# A nanobody against a RelE/ParE family toxin, swap by swap

The target was a type II toxin-antitoxin system RelE/ParE family toxin from Flavobacteriales.

Target sequence: MRIIWSSKAETDLYNIIGYIHEYSPLNAKKVLKSILEFSETFANRPYKYQKEEFFNDESVRRAVTYSYRIVYKIYKEDIKILRVFNTRQQPNKI

Starting nanobody, numbered sequentially along its chain: EVQLLESGGGEVQPGGSLRLSCAASGFTLSNNFVSWYRQAPGKQREWVSTIFGGGITFYAESVKGRFTISRDNAKNTLYLQMSSLRAEDTAVYYCAKGEGLISGLRAEYMDYWGQGTLVTVKP

This is the structural model for those sequences.
Amino acid sequence: MRIIWSSKAETDLYNIIGYIHEYSPLNAKKVLKSILEFSETFANRPYKYQKEEFFNDESVRRAVTYSYRIVYKIYKEDIKILRVFNTRQQPNKI
Amino acid sequence: EVQLLESGGGEVQPGGSLRLSCAASGFTLSNNFVSWYRQAPGKQREWVSTIFGGGITFYAESVKGRFTISRDNAKNTLYLQMSSLRAEDTAVYYCAKGEGLISGLRAEYMDYWGQGTLVTVKP
């Protein structure tokens, strides 16, 4: 099962990483690596994380780590990353 | 119409240096994850290095401190500067990208590959 990124999720990631990179290139690198590695785990157990209630769709899931929330949709052959939020900077965003 | 063309491979002594180039066409390097991979005889393709966005770079532990990934946006060309080369660096080197702007670092996420350039480090 392959991980693909929506254009909105790409924008989300560029914004999160770009913000961090302005004052800590080393931390930006660590955060980017962490997000990419976390997203790879979705392919192993696609339904492991809870449903994203906003979408009312069993195939749309929300995975939360200490610092980030990733919303993704399960397809037959792919998992599509829909959104990425920094939970400390955007605690109430979907 | 995406094309990637590697060059700069050759034979080198241990401790030597080489600079690999990857000429890209059909897309703009500056906005994409673009990566170097290598494949030694009888082994799986191994991720080497990736450059992302405004110049964030990643390296495999086996090459960290010895290899430098860079790009020239005006020439749409990716580079891998290799130094302190070792026998275990002998491989065919590939540049690669996925379909979108962002991909994982695994080889199976890459959709476009060059034909490769051989680097041989003499024992």

All structures and effects on binding described here were computed, not measured.

## CDR3 and CDR2 beside the target's helices

Trial 1 made the swap S103L in the binder's CDR3 loop, where serine only grazed target Leu36. Predicted binding was weaker, and the starting design remained the running best. The variant could not be placed reliably on the target. A leucine beside another leucine can make a good hydrophobic contact, but there may have been too little room for it.

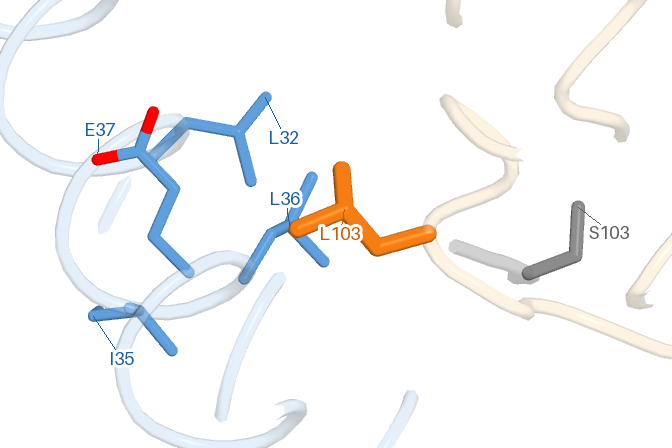
S103L is overlaid on the earlier pose, with the old side chain gray, the new one orange, and target Leu32, Ile35, Leu36 and Glu37 blue. These views use one predicted model apiece and draw its polar contacts as dashes; some don't hold up in repeat predictions, and the text doesn't count them.

Trial 2 changed the neighboring residue with I102S. The isoleucine lay against target Trp5, Glu10, Leu13 and Tyr14, and its backbone hydrogen-bonded to Glu10. The calculation disfavored the swap and gave no dependable complex. Serine could offer the same backbone bond, so the likely cost was the loss of a nonpolar side chain from a largely hydrophobic patch.

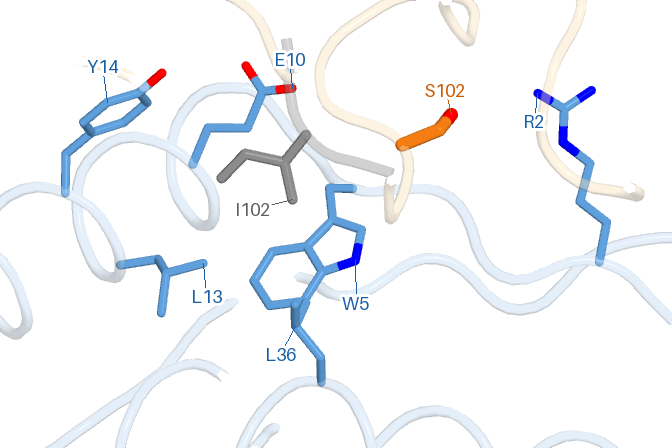
I102S is overlaid on the earlier pose among target Trp5, Glu10, Leu13 and Tyr14.

Trial 3, I56L, moved to CDR2, where isoleucine rested against target His21 and Lys29. The swap was predicted to weaken binding, and the variant's placement was uncertain. These side chains are equal in size and similarly hydrophobic, which suggests that the position of the branch mattered.

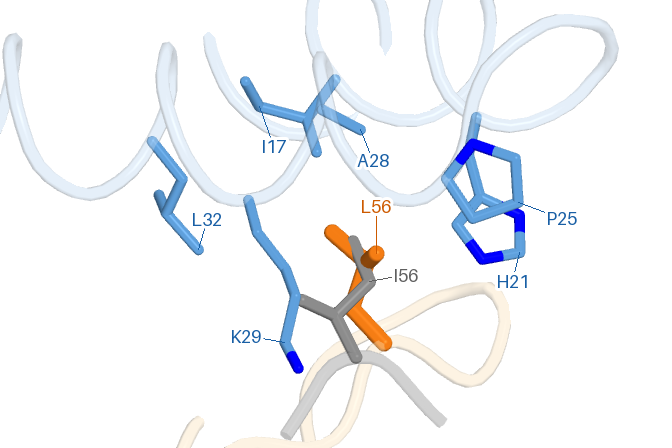
I56L is shown near target His21, Ala28, Lys29 and Leu32.

Trial 4 introduced L105P at a CDR3 residue with no lasting contact with the target. Predicted binding was again weaker, with no clear bound arrangement. Lost contacts could not explain this. Proline restricts the backbone and lacks an amide hydrogen, so it may have distorted the loop.

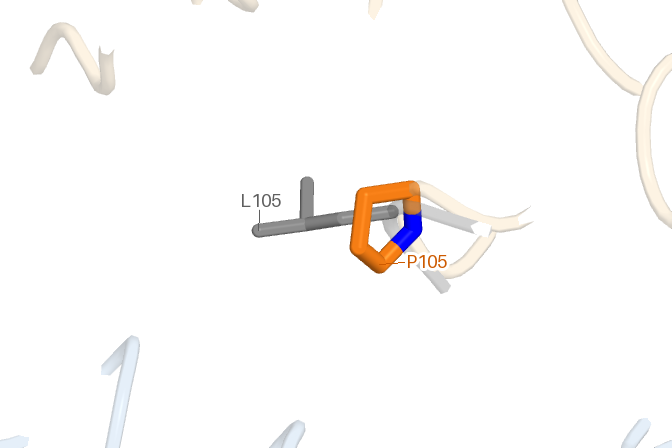
L105P is shown with no target residue close enough to draw.

## CDR3 at the target's N-terminus and Glu40

Trial 5 tested Y109S in CDR3. The tyrosine leaned on target Arg2, Ile3 and Glu40, hydrogen-bonding to Glu40 through its side chain and to Arg2 through its backbone. The calculation favored the swap, which became the running best.

Ser109 kept the bond to Arg2 and added one to the backbone of target Ile3. Binder Gly104 also formed a backbone bond with Ile3, and binder Phe58 reached target Leu36. Less helpfully, binder Lys64 approached the like-charged target Lys33, while binder Phe33 and Ile56 lost touch with target Leu32 and His21, respectively. In this version of the loop, a smaller residue may have let CDR3 settle closer to the target's N-terminal strand.

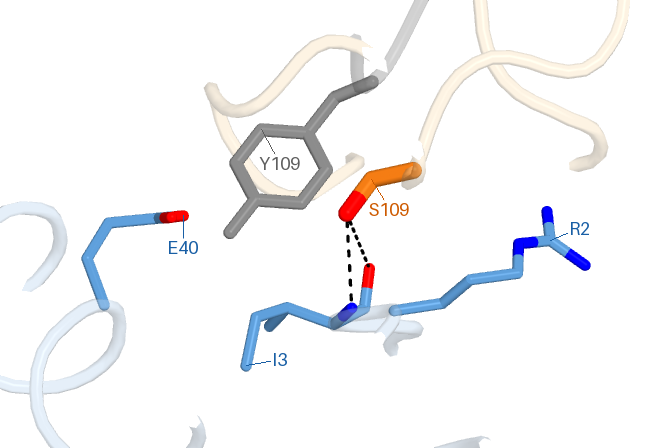
Y109S is shown beside target Arg2, Ile3 and Glu40.

Trial 6, R106L, replaced a CDR3 arginine that formed a salt bridge with target Glu40. Predicted binding was far weaker, and no trustworthy complex emerged. Leucine cannot pair with a carboxylate, so the loop had probably lost an electrostatic anchor.

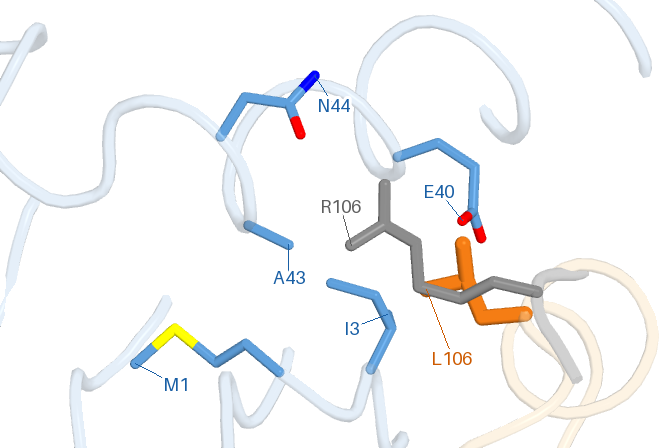
R106L is overlaid on the earlier pose near target Met1, Ile3 and Glu40.

Trial 7 combined R106N+S109M, changing both the arginine paired with target Glu40 and the serine bonded to target Arg2 and Ile3. The pair was strongly disfavored by the calculation, which could not settle on a placement. Asparagine is polar but uncharged, so the missing salt bridge was again a plausible cause, although methionine's share could not be separated.

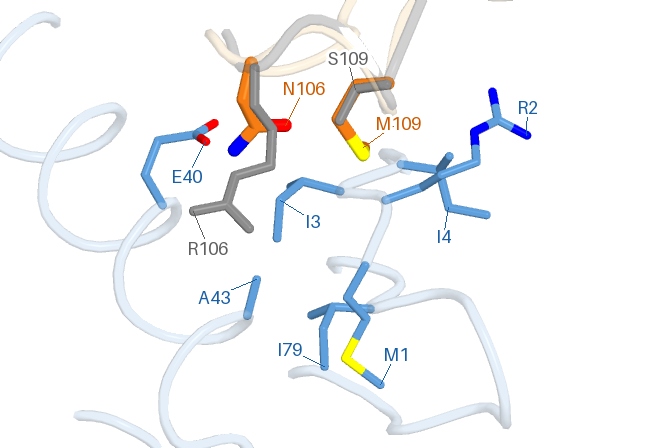
R106N+S109M is overlaid on the earlier pose near target Met1, Arg2, Ile3 and Glu40.

Trial 8 changed that serine alone with S109E, at the site of its hydrogen bonds to target Arg2 and Ile3. This was predicted to weaken binding, and the new contacts could not be read reliably. Glutamate might have paired with Arg2, but it may instead have been repelled by target Glu40 or failed to replace serine's short hydrogen bond to the strand.

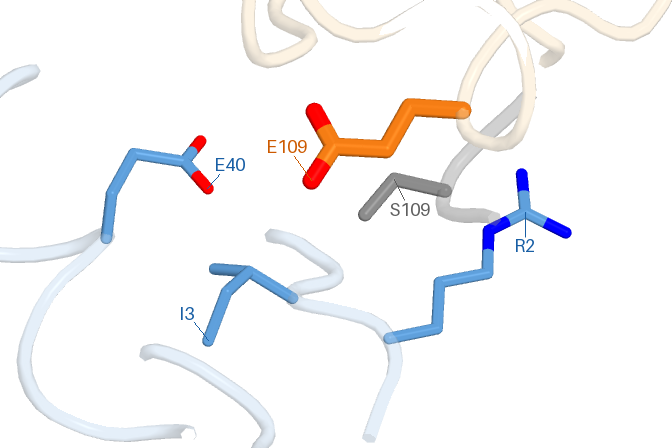
S109E is shown with target Arg2, Ile3 and Glu40.

Trial 9 made E108F, at a CDR3 glutamate whose backbone hydrogen-bonded to target Arg2. Predicted binding became much weaker, with no well-defined complex. A backbone bond does not explain why the side chain mattered. Perhaps the negative charge suited the nearby arginine, or the aromatic ring changed the loop's shape.

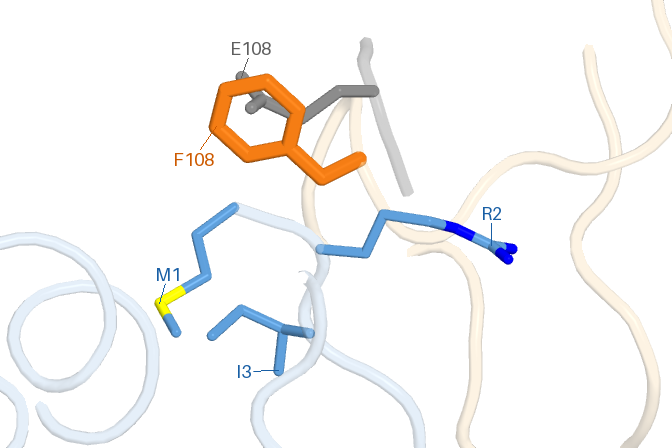
E108F is overlaid on the earlier pose beside target Met1, Arg2 and Ile3.

## The target's Tyr14 helix and the nearby strand

Trial 10 paired G53P+I102V. Gly53 in CDR2 had no consistent target contact, while Ile102 in CDR3 occupied the patch of target Trp5, Glu10, Leu13 and Tyr14. Predicted binding was stronger, and both swaps joined Y109S in the running best.

Pro53 now met target Tyr14, and Val102 retained isoleucine's partners and its backbone bond to Glu10. Binder Phe58 traded target Leu36 for Lys29. Proline may have added a nonpolar contact and stiffened CDR2 while valine preserved the hydrophobic fit, but neither swap was tested alone.

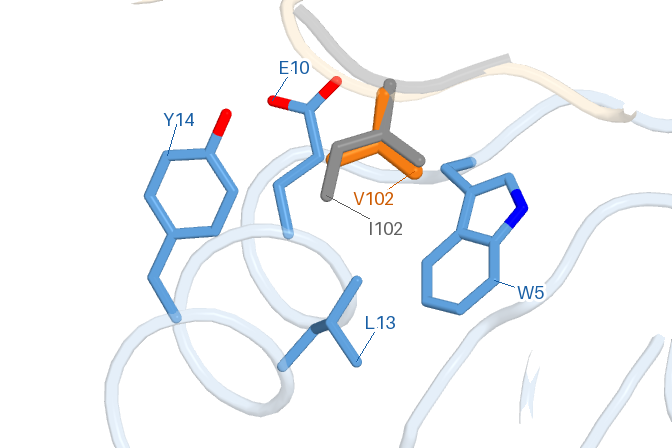
I102V is shown among target Trp5, Glu10, Leu13 and Tyr14.

Trial 11 made G98P+S109Y in CDR3. Gly98 had no regular partner on the target, and Ser109 was hydrogen-bonded to the backbone of target Ile3. The calculation heavily disfavored the pair and left its position unresolved. Proline may have strained the base of the loop, and tyrosine undid the swap from trial 5. Either or both could have been responsible.

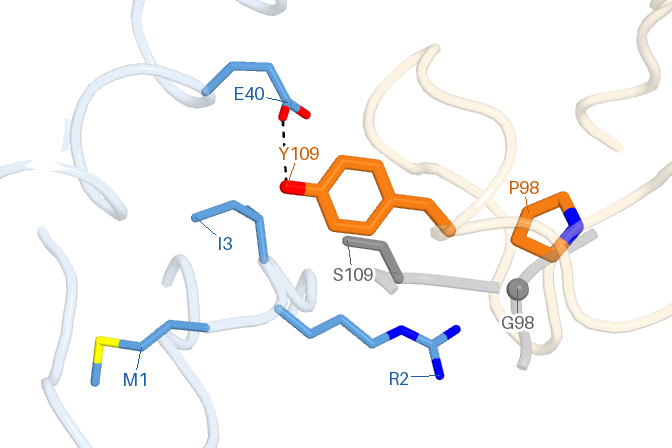
G98P+S109Y is shown with target Met1, Arg2, Ile3 and Glu40.

Trial 12, G54F, replaced a CDR2 glycine that made no persistent contact. The swap was predicted to strengthen binding and was carried forward. Phe54 lay across target Ile17, Gly18 and His21, with a backbone hydrogen bond to His21, and binder Arg106 gained a bond to the backbone of target Glu40. A glycine in a helix leaves a shallow hollow among larger neighbors, and the ring probably covered such a hollow at Gly18.

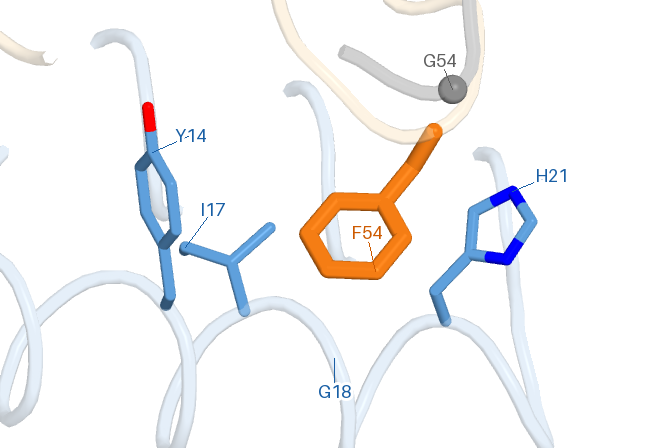
G54F is shown against target Tyr14, Ile17, Gly18 and His21.

Trial 13 changed two aromatic residues with F33I+F54H. Phe33 in CDR1 touched target Tyr14 and Leu36, and Phe54 covered target Ile17, Gly18 and His21. Predicted binding was far weaker, and the variant had no convincing placement. The smaller, more polar histidine may have covered the helix poorly, though isoleucine could also have contributed.

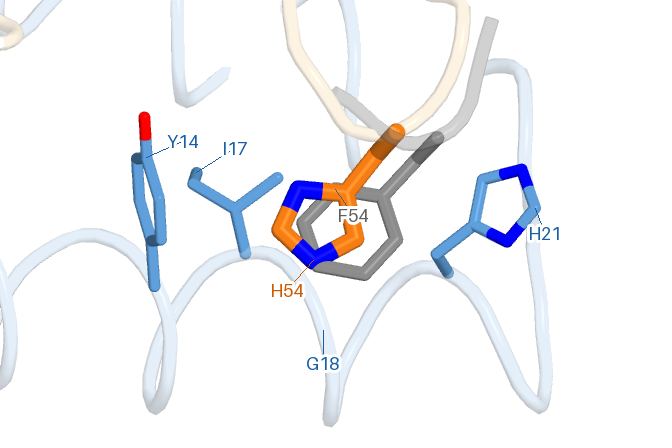
F54H is overlaid on the earlier pose near target Tyr14, Ile17, Gly18 and His21.

Trial 14 repeated S103L on the running best, where the serine now brushed target Ile3 and Trp5. The swap was strongly disfavored by the calculation, again without a reliable complex. Losses in two backgrounds suggested that this position had little spare room, or that serine helped shape the loop.

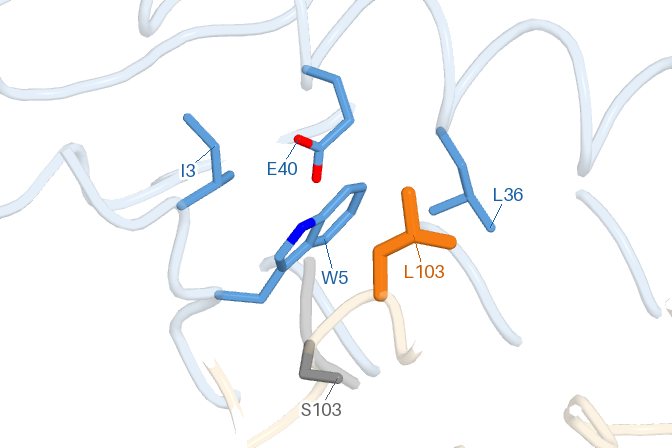
S103L is shown with target Ile3, Trp5, Leu36 and Glu40.

## CDR1 and CDR3 around target Tyr14 and Ile3

Trial 15 combined N31T+S109G. The backbone of Asn31 in CDR1 hydrogen-bonded to target Tyr14, and Ser109 bonded to the backbone of target Ile3. Together the swaps were predicted to weaken binding.

Thr31 kept the bond to Tyr14, whereas Gly109 made a backbone bond to target Arg2 in place of the link to Ile3. Binder Gly104 also lost its bond to Ile3, and binder Leu105 and Arg106 lost hydrogen bonds to target Glu40. The losses clustered in CDR3, hinting that glycine loosened that loop, although its effect was not isolated.

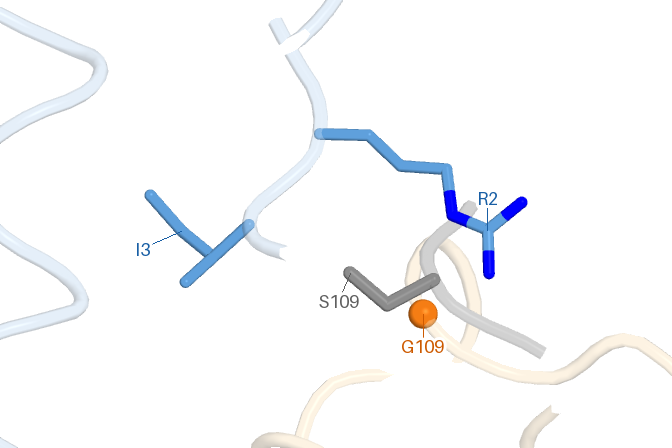
S109G is shown beside target Arg2 and Ile3.

Trial 16 made F33Q, replacing the CDR1 ring that contacted target Tyr14 and Leu36. Predicted binding was stronger, and this variant became the running best.

Gln33 only skimmed Tyr14, but other contacts shifted. Binder Phe52 met Tyr14, and binder Ile56 regained target His21. Binder Leu101 exchanged its packing against Tyr14 for a backbone hydrogen bond, while binder Asn31 and Gly104 lost their bonds to target Tyr14 and Ile3, respectively. Glutamine's own contact did not explain the gain, which may have come from its neighbors resettling.

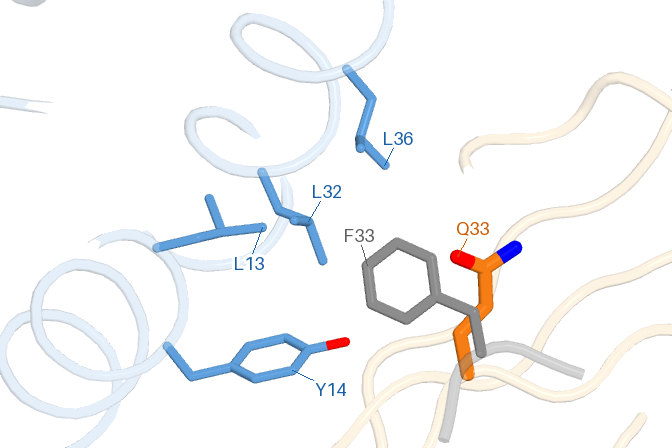
F33Q is shown near target Leu13, Tyr14, Leu32 and Leu36.

Trial 17 tested V102P. The valine sat against target Trp5, Glu10, Leu13 and Tyr14, with a backbone hydrogen bond to Glu10. The calculation disfavored the swap. Pro102 kept the hydrophobic partners and reached target Leu36, but lost Glu10. Hydrogen bonds from binder Leu101 to target Tyr14 and from binder Arg106 to target Met1 also disappeared. Proline has no amide hydrogen to donate to a carboxylate, and nonpolar contact apparently did not compensate.

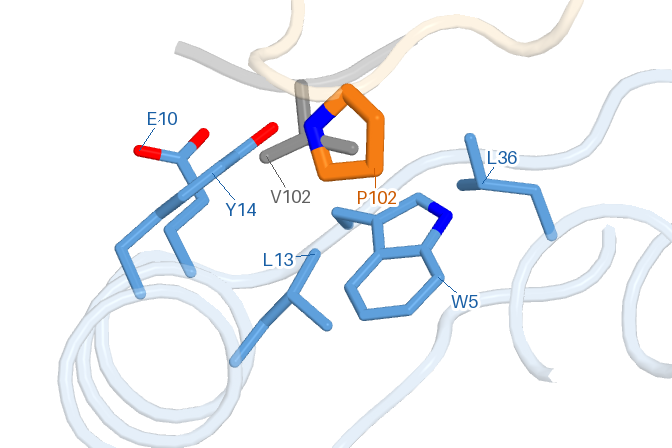
V102P is shown among target Trp5, Glu10, Leu13, Tyr14 and Leu36.

## Around target Lys33 and Arg2

Trial 18 made F54W+F58D in CDR2. Phe54 contacted target Tyr14, Ile17, Gly18 and His21, and Phe58 lay along target Lys29, Leu32 and Lys33. Predicted binding was weaker.

Trp54 kept the backbone bond to His21 and reached Leu32, but no longer covered Gly18. Asp58 formed a salt bridge with Lys33, yet gave up Lys29 and Leu32 and sat near the like-charged target Glu37. Several of the shifts from trial 16 reversed, and binder Arg106 lost its bond to target Met1. The salt bridge may not have repaid the lost packing and added repulsion, and tryptophan may also have fitted less well.

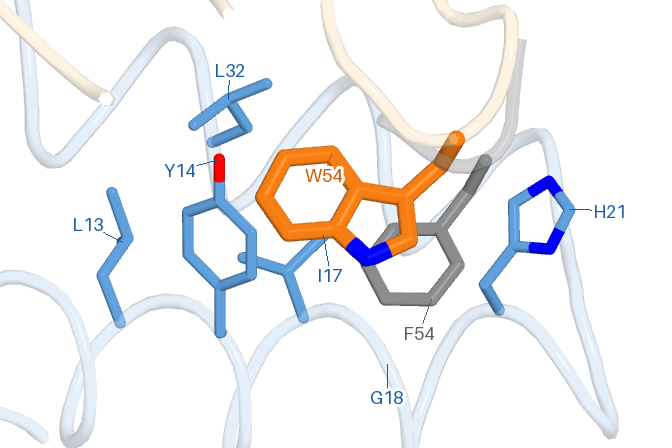
F54W is shown with target Tyr14, Ile17, Gly18, His21 and Leu32.

Trial 19 combined L105F+S109Y in CDR3. Leu105 made only glancing contact with target Glu40, as Ser109 by then did with target Arg2 and Ile3. The pair was favored by the calculation and became the running best.

Tyr109 rested against Arg2 and hydrogen-bonded to it through the backbone. Phe105 found no steady partner, and binder Arg106 lost its bond to target Met1 and its packing against Glu40. Tyrosine had fared worse than serine in trial 5, so its value probably depended on the surrounding residues, perhaps including Phe105. Neither swap could be credited alone.

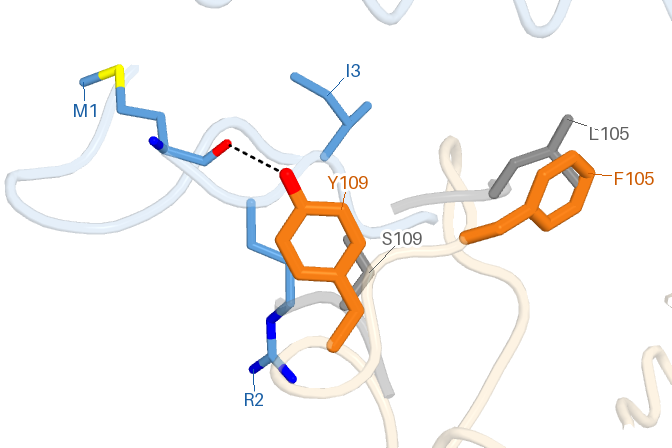
L105F+S109Y is shown near target Met1, Arg2 and Ile3.

## The whole interface

The best design overall came from trial 19, and its predicted binding was far stronger than that of the start. It carried F33Q+G53P+G54F+I102V+L105F, with position 109 back at tyrosine.

Final sequence: EVQLLESGGGEVQPGGSLRLSCAASGFTLSNNQVSWYRQAPGKQREWVSTIFPFGITFYAESVKGRFTISRDNAKNTLYLQMSSLRAEDTAVYYCAKGEGLVSGFRAEYMDYWGQGTLVTVKP

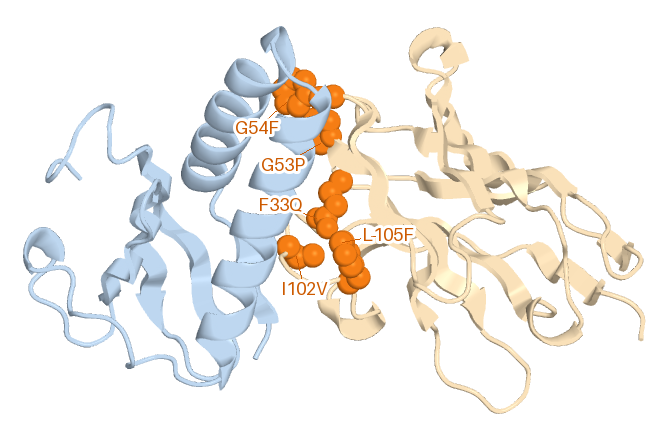
The final complex is shown with the target pale blue, the binder pale orange, and side chains that differ from the start as orange spheres.

The predictions favored a hydrophobic CDR2 spread over the target's helices. Binder Pro53 and Phe54 met target Tyr14, with Phe54 extending over Ile17, Gly18 and His21. Binder Phe52, Ile56 and Phe58 together covered target Ala28, Lys29, Leu32, Lys33 and Leu36, and the backbone of binder Thr57 bonded to Lys29. In CDR3, Leu101 lay against target Glu10 and Tyr14 with a backbone bond to Glu10, while Tyr109 and the acidic Asp111 held target Arg2.

The calculation also preferred a branched nonpolar residue with a free backbone amide at binder position 102, serine at 103, arginine at 106 and glutamate at 108, although none was among the final model's steady contacts. Position 33 did better with glutamine than with phenylalanine, and the choice between serine and tyrosine at 109 appeared to depend on context.

The predictions argued against leucine at 56 or 103, serine at 102, proline at 102 or 105, and hydrophobic replacements for the charges at 106 and 108. Histidine or tryptophan at 54, aspartate at 58 and proline at 98 were disfavored only in paired swaps, so the case for avoiding them was less certain.